# Interface changes in a minibinder against a PRD domain-containing protein

The binder covers a mostly helical surface of a PRD domain-containing protein from Bacillota, where aliphatic side chains and tyrosines lie alongside charged residues and a polar loop. It is a 64-residue minibinder with three helices.

Target sequence: MTLVDHISYALTRYEKNITIQNRLLWELKKFYPKEFEIGKYAVEYINNKLNVKLPEEEAGNIAFHVVNAQTDEAEMQNTMLTIRMLKDIFNIIQYNFGITIDKDSLNYSRFLTHLQFFVQRLLDDRMIESKENFIFEQMIKEYPKEVKCARLIGDYVKKVLNKEISNEELLYLTIHIVRIVQK

Starting design: SEKQRLIDILAIARAIEKLMLKFNPGMSPKIRKRIEKEIKKAEKELKKLLKEEGLEDLEKYYFN

All structures and outcomes here are computed predictions, not measurements, and real binding may differ.

## 1. Asp8Ile and Leu19Phe

Together, Asp8Ile and Leu19Phe in the binder's first helix leave predicted binding about the same. Position 8 still rests against target Leu50, and position 19 against target Ile38 and Tyr41, while binder Glu17 gains contact with target Leu3. Neither new side chain finds a new partner, and the starting design remains the running best.

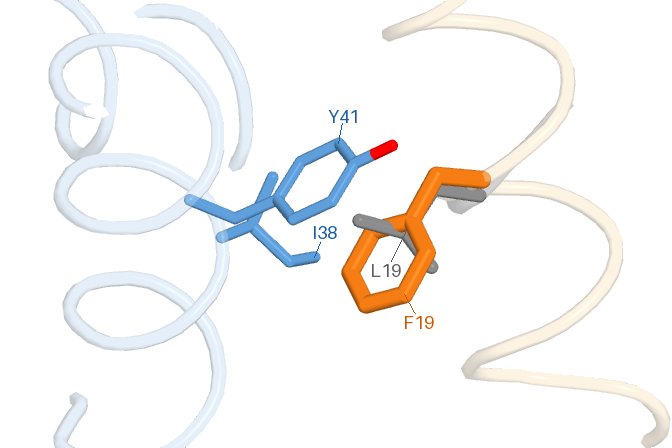
Leu19Phe is shown with the old side chain in gray, the new one in orange, and target Ile38 and Tyr41 in blue. In every panel, a dashed line is a polar contact in that particular model; the description keeps to bonds found in a majority of the models.

## 2. Ile12Val

Ile12Val, also in the first helix, makes no appreciable difference to predicted binding. Valine is one carbon smaller but still reaches target Ile7, Tyr45 and Ile46, suggesting that this hydrophobic patch accepts either branched side chain. The running best keeps Ile12.

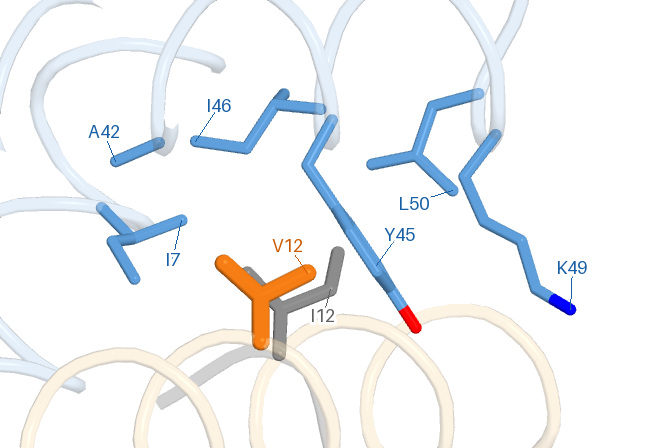
Ile12Val is shown with target Ile7, Ala42, Tyr45, Ile46, Lys49 and Leu50.

## 3. Phe23Tyr and Ile35Thr

With Phe23Tyr in the first helix and Ile35Thr in the second, predicted binding is essentially unchanged. Phe23 lies against target Lys34 and Ile38, whereas tyrosine only grazes Ile38. Threonine gives up a marginal contact with target Ala69. The lost contacts appear to matter little, and neither change is kept.

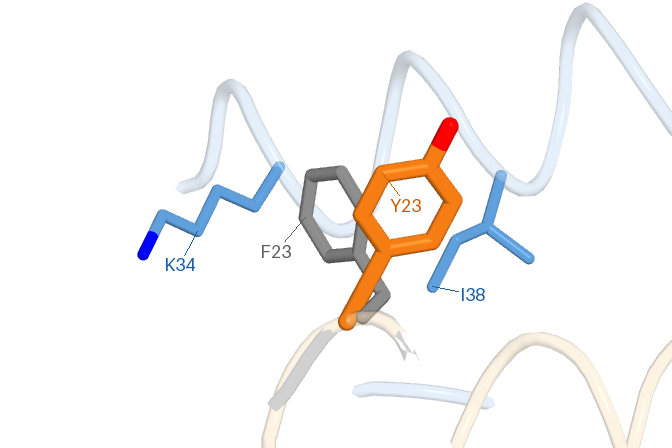
Phe23Tyr is shown beside target Lys34 and Ile38.

## 4. Leu19Lys

Leu19Lys in the first helix is predicted to strengthen binding. Leucine touches target Ile38 and Tyr41, while lysine retains only Tyr41. Its methylene chain may lie along the ring with the charged tip in water, which would suit a partly exposed site, although the contacts alone do not explain the gain. This design becomes the running best.

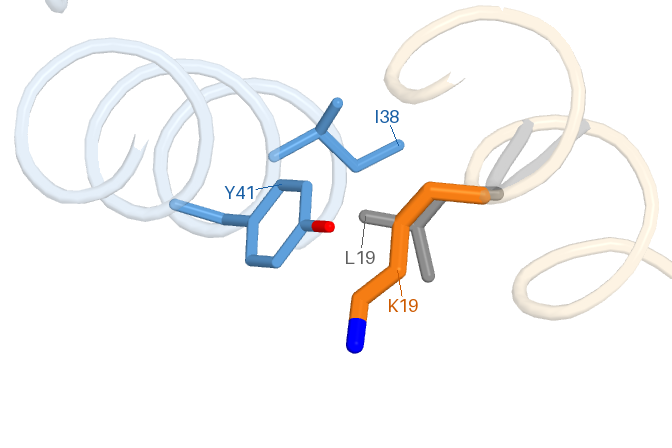
Leu19Lys is shown beside target Ile38 and Tyr41.

## 5. Arg34Glu and Tyr61Arg

Combining Arg34Glu in the second helix with Tyr61Arg in the third is predicted to weaken binding. Arg34 hydrogen-bonds to the backbone of target Ala69 and Thr71, and Tyr61 both leans on and hydrogen-bonds to target Lys49. Neither replacement holds a lasting contact. Binder Ala13 also loses target Leu3, while binder Glu38 picks up target Thr2.

Glutamate cannot donate hydrogen bonds to backbone carbonyls, and arginine may be repelled by Lys49, so either change could be responsible. Both are dropped.

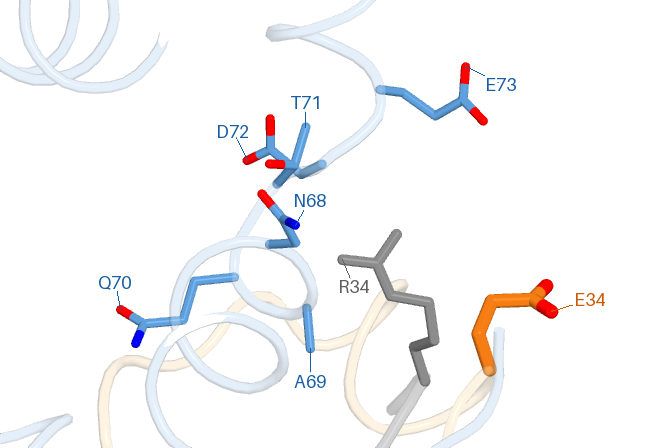
Arg34Glu is shown with the target stretch from Asn68 to Glu73.

## 6. Glu17Leu

Glu17Leu in the first helix is predicted to weaken binding greatly. Both side chains touch target Leu3, so the contacts leave the loss unexplained. The charge of glutamate may favor this binding arrangement in a way leucine cannot. Glu17 stays.

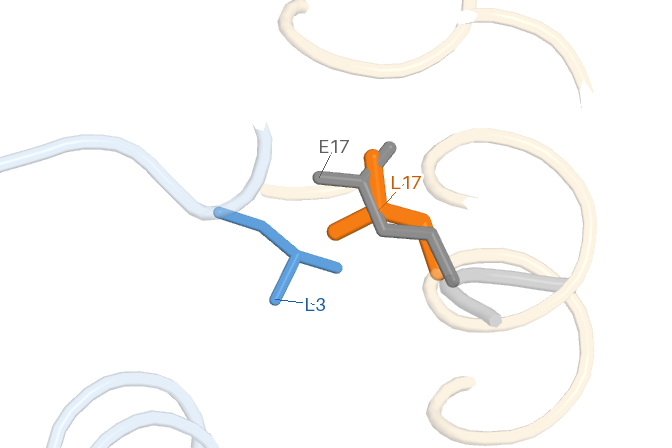
Glu17Leu is shown next to target Leu3.

## 7. Ala15Phe and Lys19Tyr

Predicted binding weakens when Ala15Phe and Lys19Tyr enter the first helix together. Phe15 adds target Tyr41 to alanine's contact with Tyr45, and Tyr19 reaches target Ile38 as well as Tyr41. The two new rings may crowd each other around Tyr41, or the loss of lysine may outweigh the extra contact. The running best is unchanged.

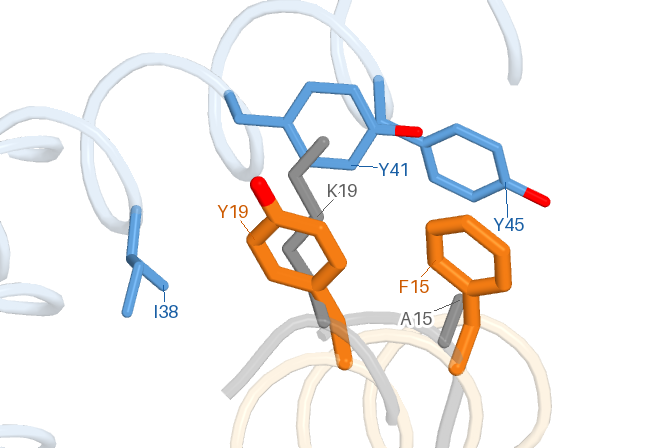
Lys19Tyr and Ala15Phe are shown with target Ile38, Tyr41 and Tyr45.

## 8. Ile31Leu and Arg34Pro

Ile31Leu and Arg34Pro, both in the second helix, are predicted to weaken binding sharply. Leucine preserves the contacts with target Gln70 and Thr71, but proline loses the hydrogen bonds to the backbone of target Ala69 and Thr71. Proline also tends to disrupt helices, making it the likelier cause, though it is not tested alone. Neither change is kept.

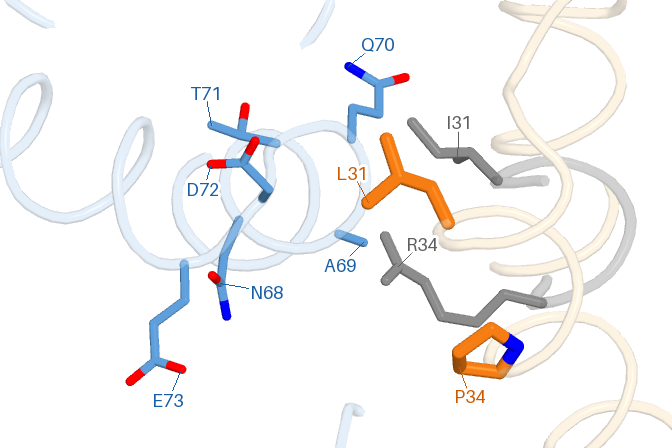
Ile31Leu and Arg34Pro are shown with target residues Asn68 through Glu73.

## 9. Ile12Met and Glu17Phe

The first-helix pair Ile12Met and Glu17Phe is predicted to weaken binding severely. In the running best, Ile12 sits among target Ile7, Tyr45, Ile46 and Leu50, and Glu17 meets target Leu3. The altered binder cannot be placed reliably, so its contacts are unknown. The result echoes the cost of a hydrophobic residue at position 17 in trial 6, but methionine may contribute. Both changes are discarded.

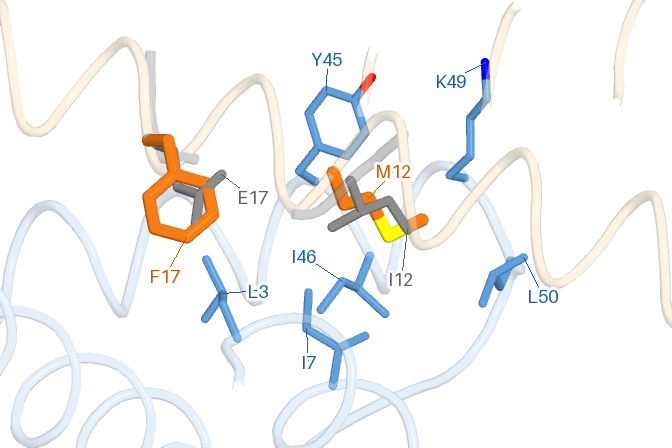
Ile12Met and Glu17Phe are shown with target Leu3, Ile7, Tyr45, Ile46, Lys49 and Leu50.

## 10. Ala11Ser and Phe23Met

Ala11Ser and Phe23Met, again in the first helix, are predicted to strengthen binding. Where alanine has no stable partner, the serine hydroxyl hydrogen-bonds to target Lys49, and binder Tyr62 now settles against that lysine too. Flexible Met23 touches target Glu37 and Ile38, whereas Phe23 in the running best reaches only Ile38. Either change may supply the gain, and both are carried forward.

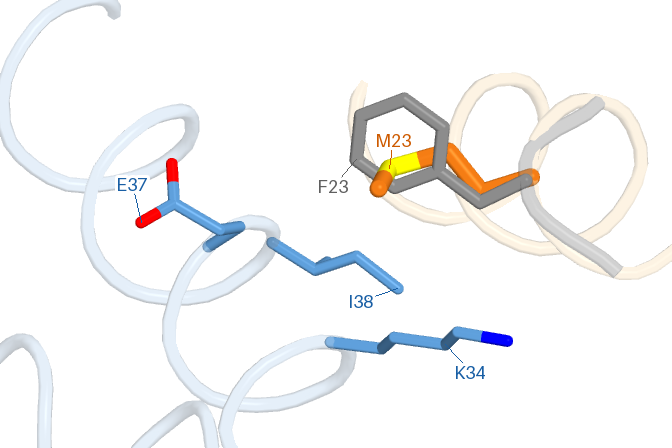
Phe23Met is shown with target Lys34, Glu37 and Ile38.

## 11. Ser11Ala and Lys19Ala

Shortening two side chains through Ser11Ala and Lys19Ala is predicted to weaken binding. Target Lys49 loses its hydrogen bond with Ser11 and its contact with binder Tyr62, and Ala19 hardly reaches target Tyr41. Both losses plausibly matter, and the running best retains Ser11 and Lys19.

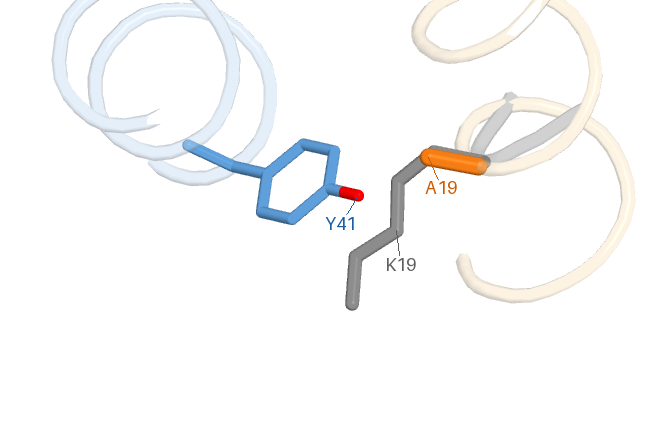
Lys19Ala is shown next to target Tyr41.

## 12. Arg5Asp

Arg5Asp, near the start of the first helix, is predicted to weaken binding. Arginine forms a salt bridge with target Glu15, hydrogen-bonds to target Thr12 and the Ser8 backbone, and lies against target Leu11. Aspartate keeps none of these, probably because it is too short and shares the charge of Glu15. Binder Ser11 and Tyr62 also lose target Lys49, hinting at a wider shift. Arg5 is retained.

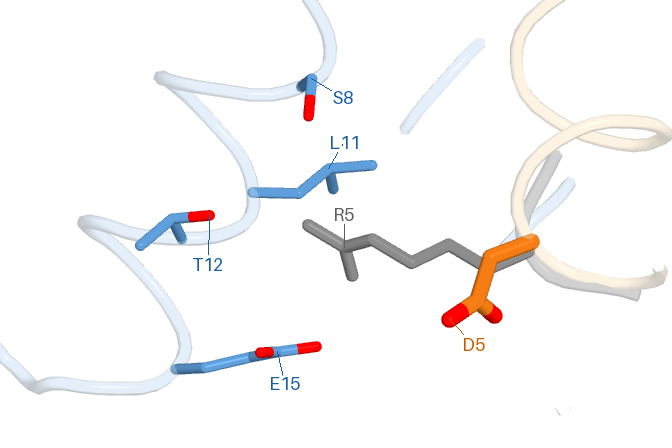
Arg5Asp is shown with target Ser8, Leu11, Thr12 and Glu15.

## 13. Ser11Thr and Lys19Leu

With Ser11Thr and Lys19Leu, predicted binding weakens. Threonine has a hydroxyl but loses the bond to target Lys49 and only brushes target Tyr45, while position 19 trades target Tyr41 for Ile38. Binder Arg5 loses its hydrogen bonds to target Ser8 and Thr12, and binder Ile9 also loses Ser8. New contacts from binder Arg5, Asp8 and Ile12 to target Leu50, Lys49 and Tyr41, respectively, apparently do not compensate. The result agrees with the preference for lysine in trial 4, and both changes are dropped.

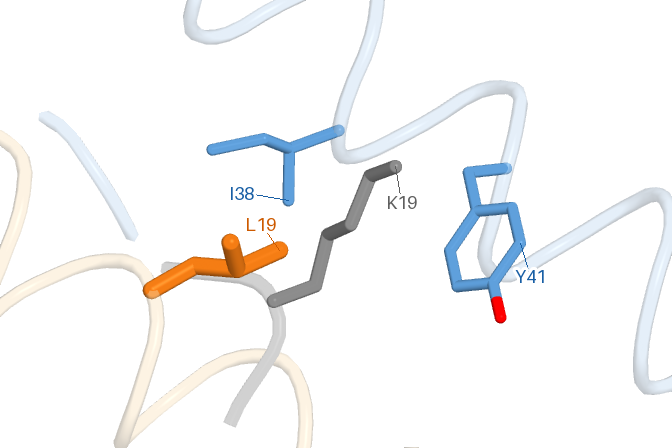
Lys19Leu is shown beside target Ile38 and Tyr41.

## 14. Lys19Ile and Tyr62Trp

Lys19Ile, paired with Tyr62Trp in the third helix, is predicted to weaken binding greatly. Ile19 adds target Ile38 to Tyr41, and binder Met23 gains target Lys34, but Trp62 loses target Lys49. Hydrogen bonds also vanish from binder Ser11 to Lys49 and from binder Arg5 to target Ser8 and Thr12. The branched isoleucine or the bulkier ring may unsettle these polar contacts. Neither is kept.

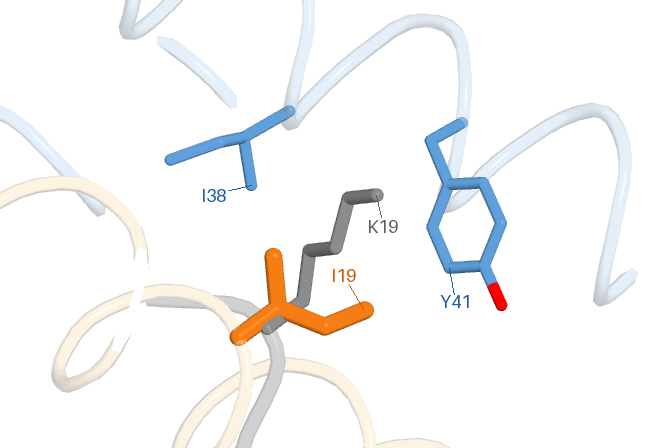
Lys19Ile is shown beside target Ile38 and Tyr41.

## 15. Ile16Val and Ala42His

Ile16Val in the binder's first helix and Ala42His in its second are predicted to strengthen binding. Valine keeps isoleucine's contacts with target Leu3 and the target's own Ala42. Histidine reaches target Val4 from a position that previously has no consistent contact. The gain may reflect this added surface, an easier fit at position 16, or both. The pair joins the running best.

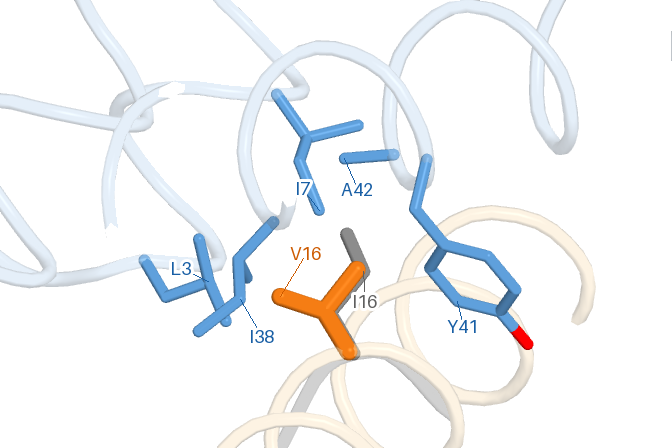
Ile16Val is shown with target Leu3, Ile7, Ile38, Tyr41 and Ala42.

## The final design and what the target favors

The best design overall comes from trial 15 and carries Ala11Ser, Ile16Val, Leu19Lys, Phe23Met and Ala42His. It is predicted to bind far more strongly than the starting design.

Final design: SEKQRLIDILSIARAVEKKMLKMNPGMSPKIRKRIEKEIKKHEKELKKLLKEEGLEDLEKYYFN

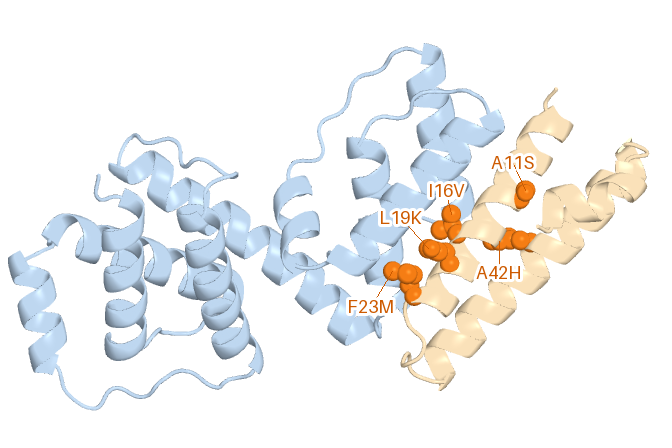
The final complex is shown with the target in pale blue, the binder in pale orange, and side chains that differ from the start as orange spheres.

The predictions favor an interface carried mainly by the binder's first helix. Aliphatic side chains at positions 9, 12 and 16 cover the hydrophobic patch around target Leu3, Ile7 and Ile46, with valine tolerated at 12 and 16. Met20 and Met23 extend the cover over target Ile38, while Ile31 and His42 add contact from the second helix.

Around this core, the favored binder residues are polar: Arg5 facing target Glu15, Ser11 and Tyr62 at target Lys49, Glu17 beside target Leu3, Lys19 along target Tyr41, and Arg34 bonding to the backbone of target Ala69 and Thr71. Single changes support the preferences at 5, 17 and 19, while the others rest on paired changes.

The predictions disfavor aspartate at 5, hydrophobic replacements for Glu17 or Lys19 and, less certainly, glutamate or proline at 34. They do not reward extra hydrophobic contact that comes at the expense of these polar residues.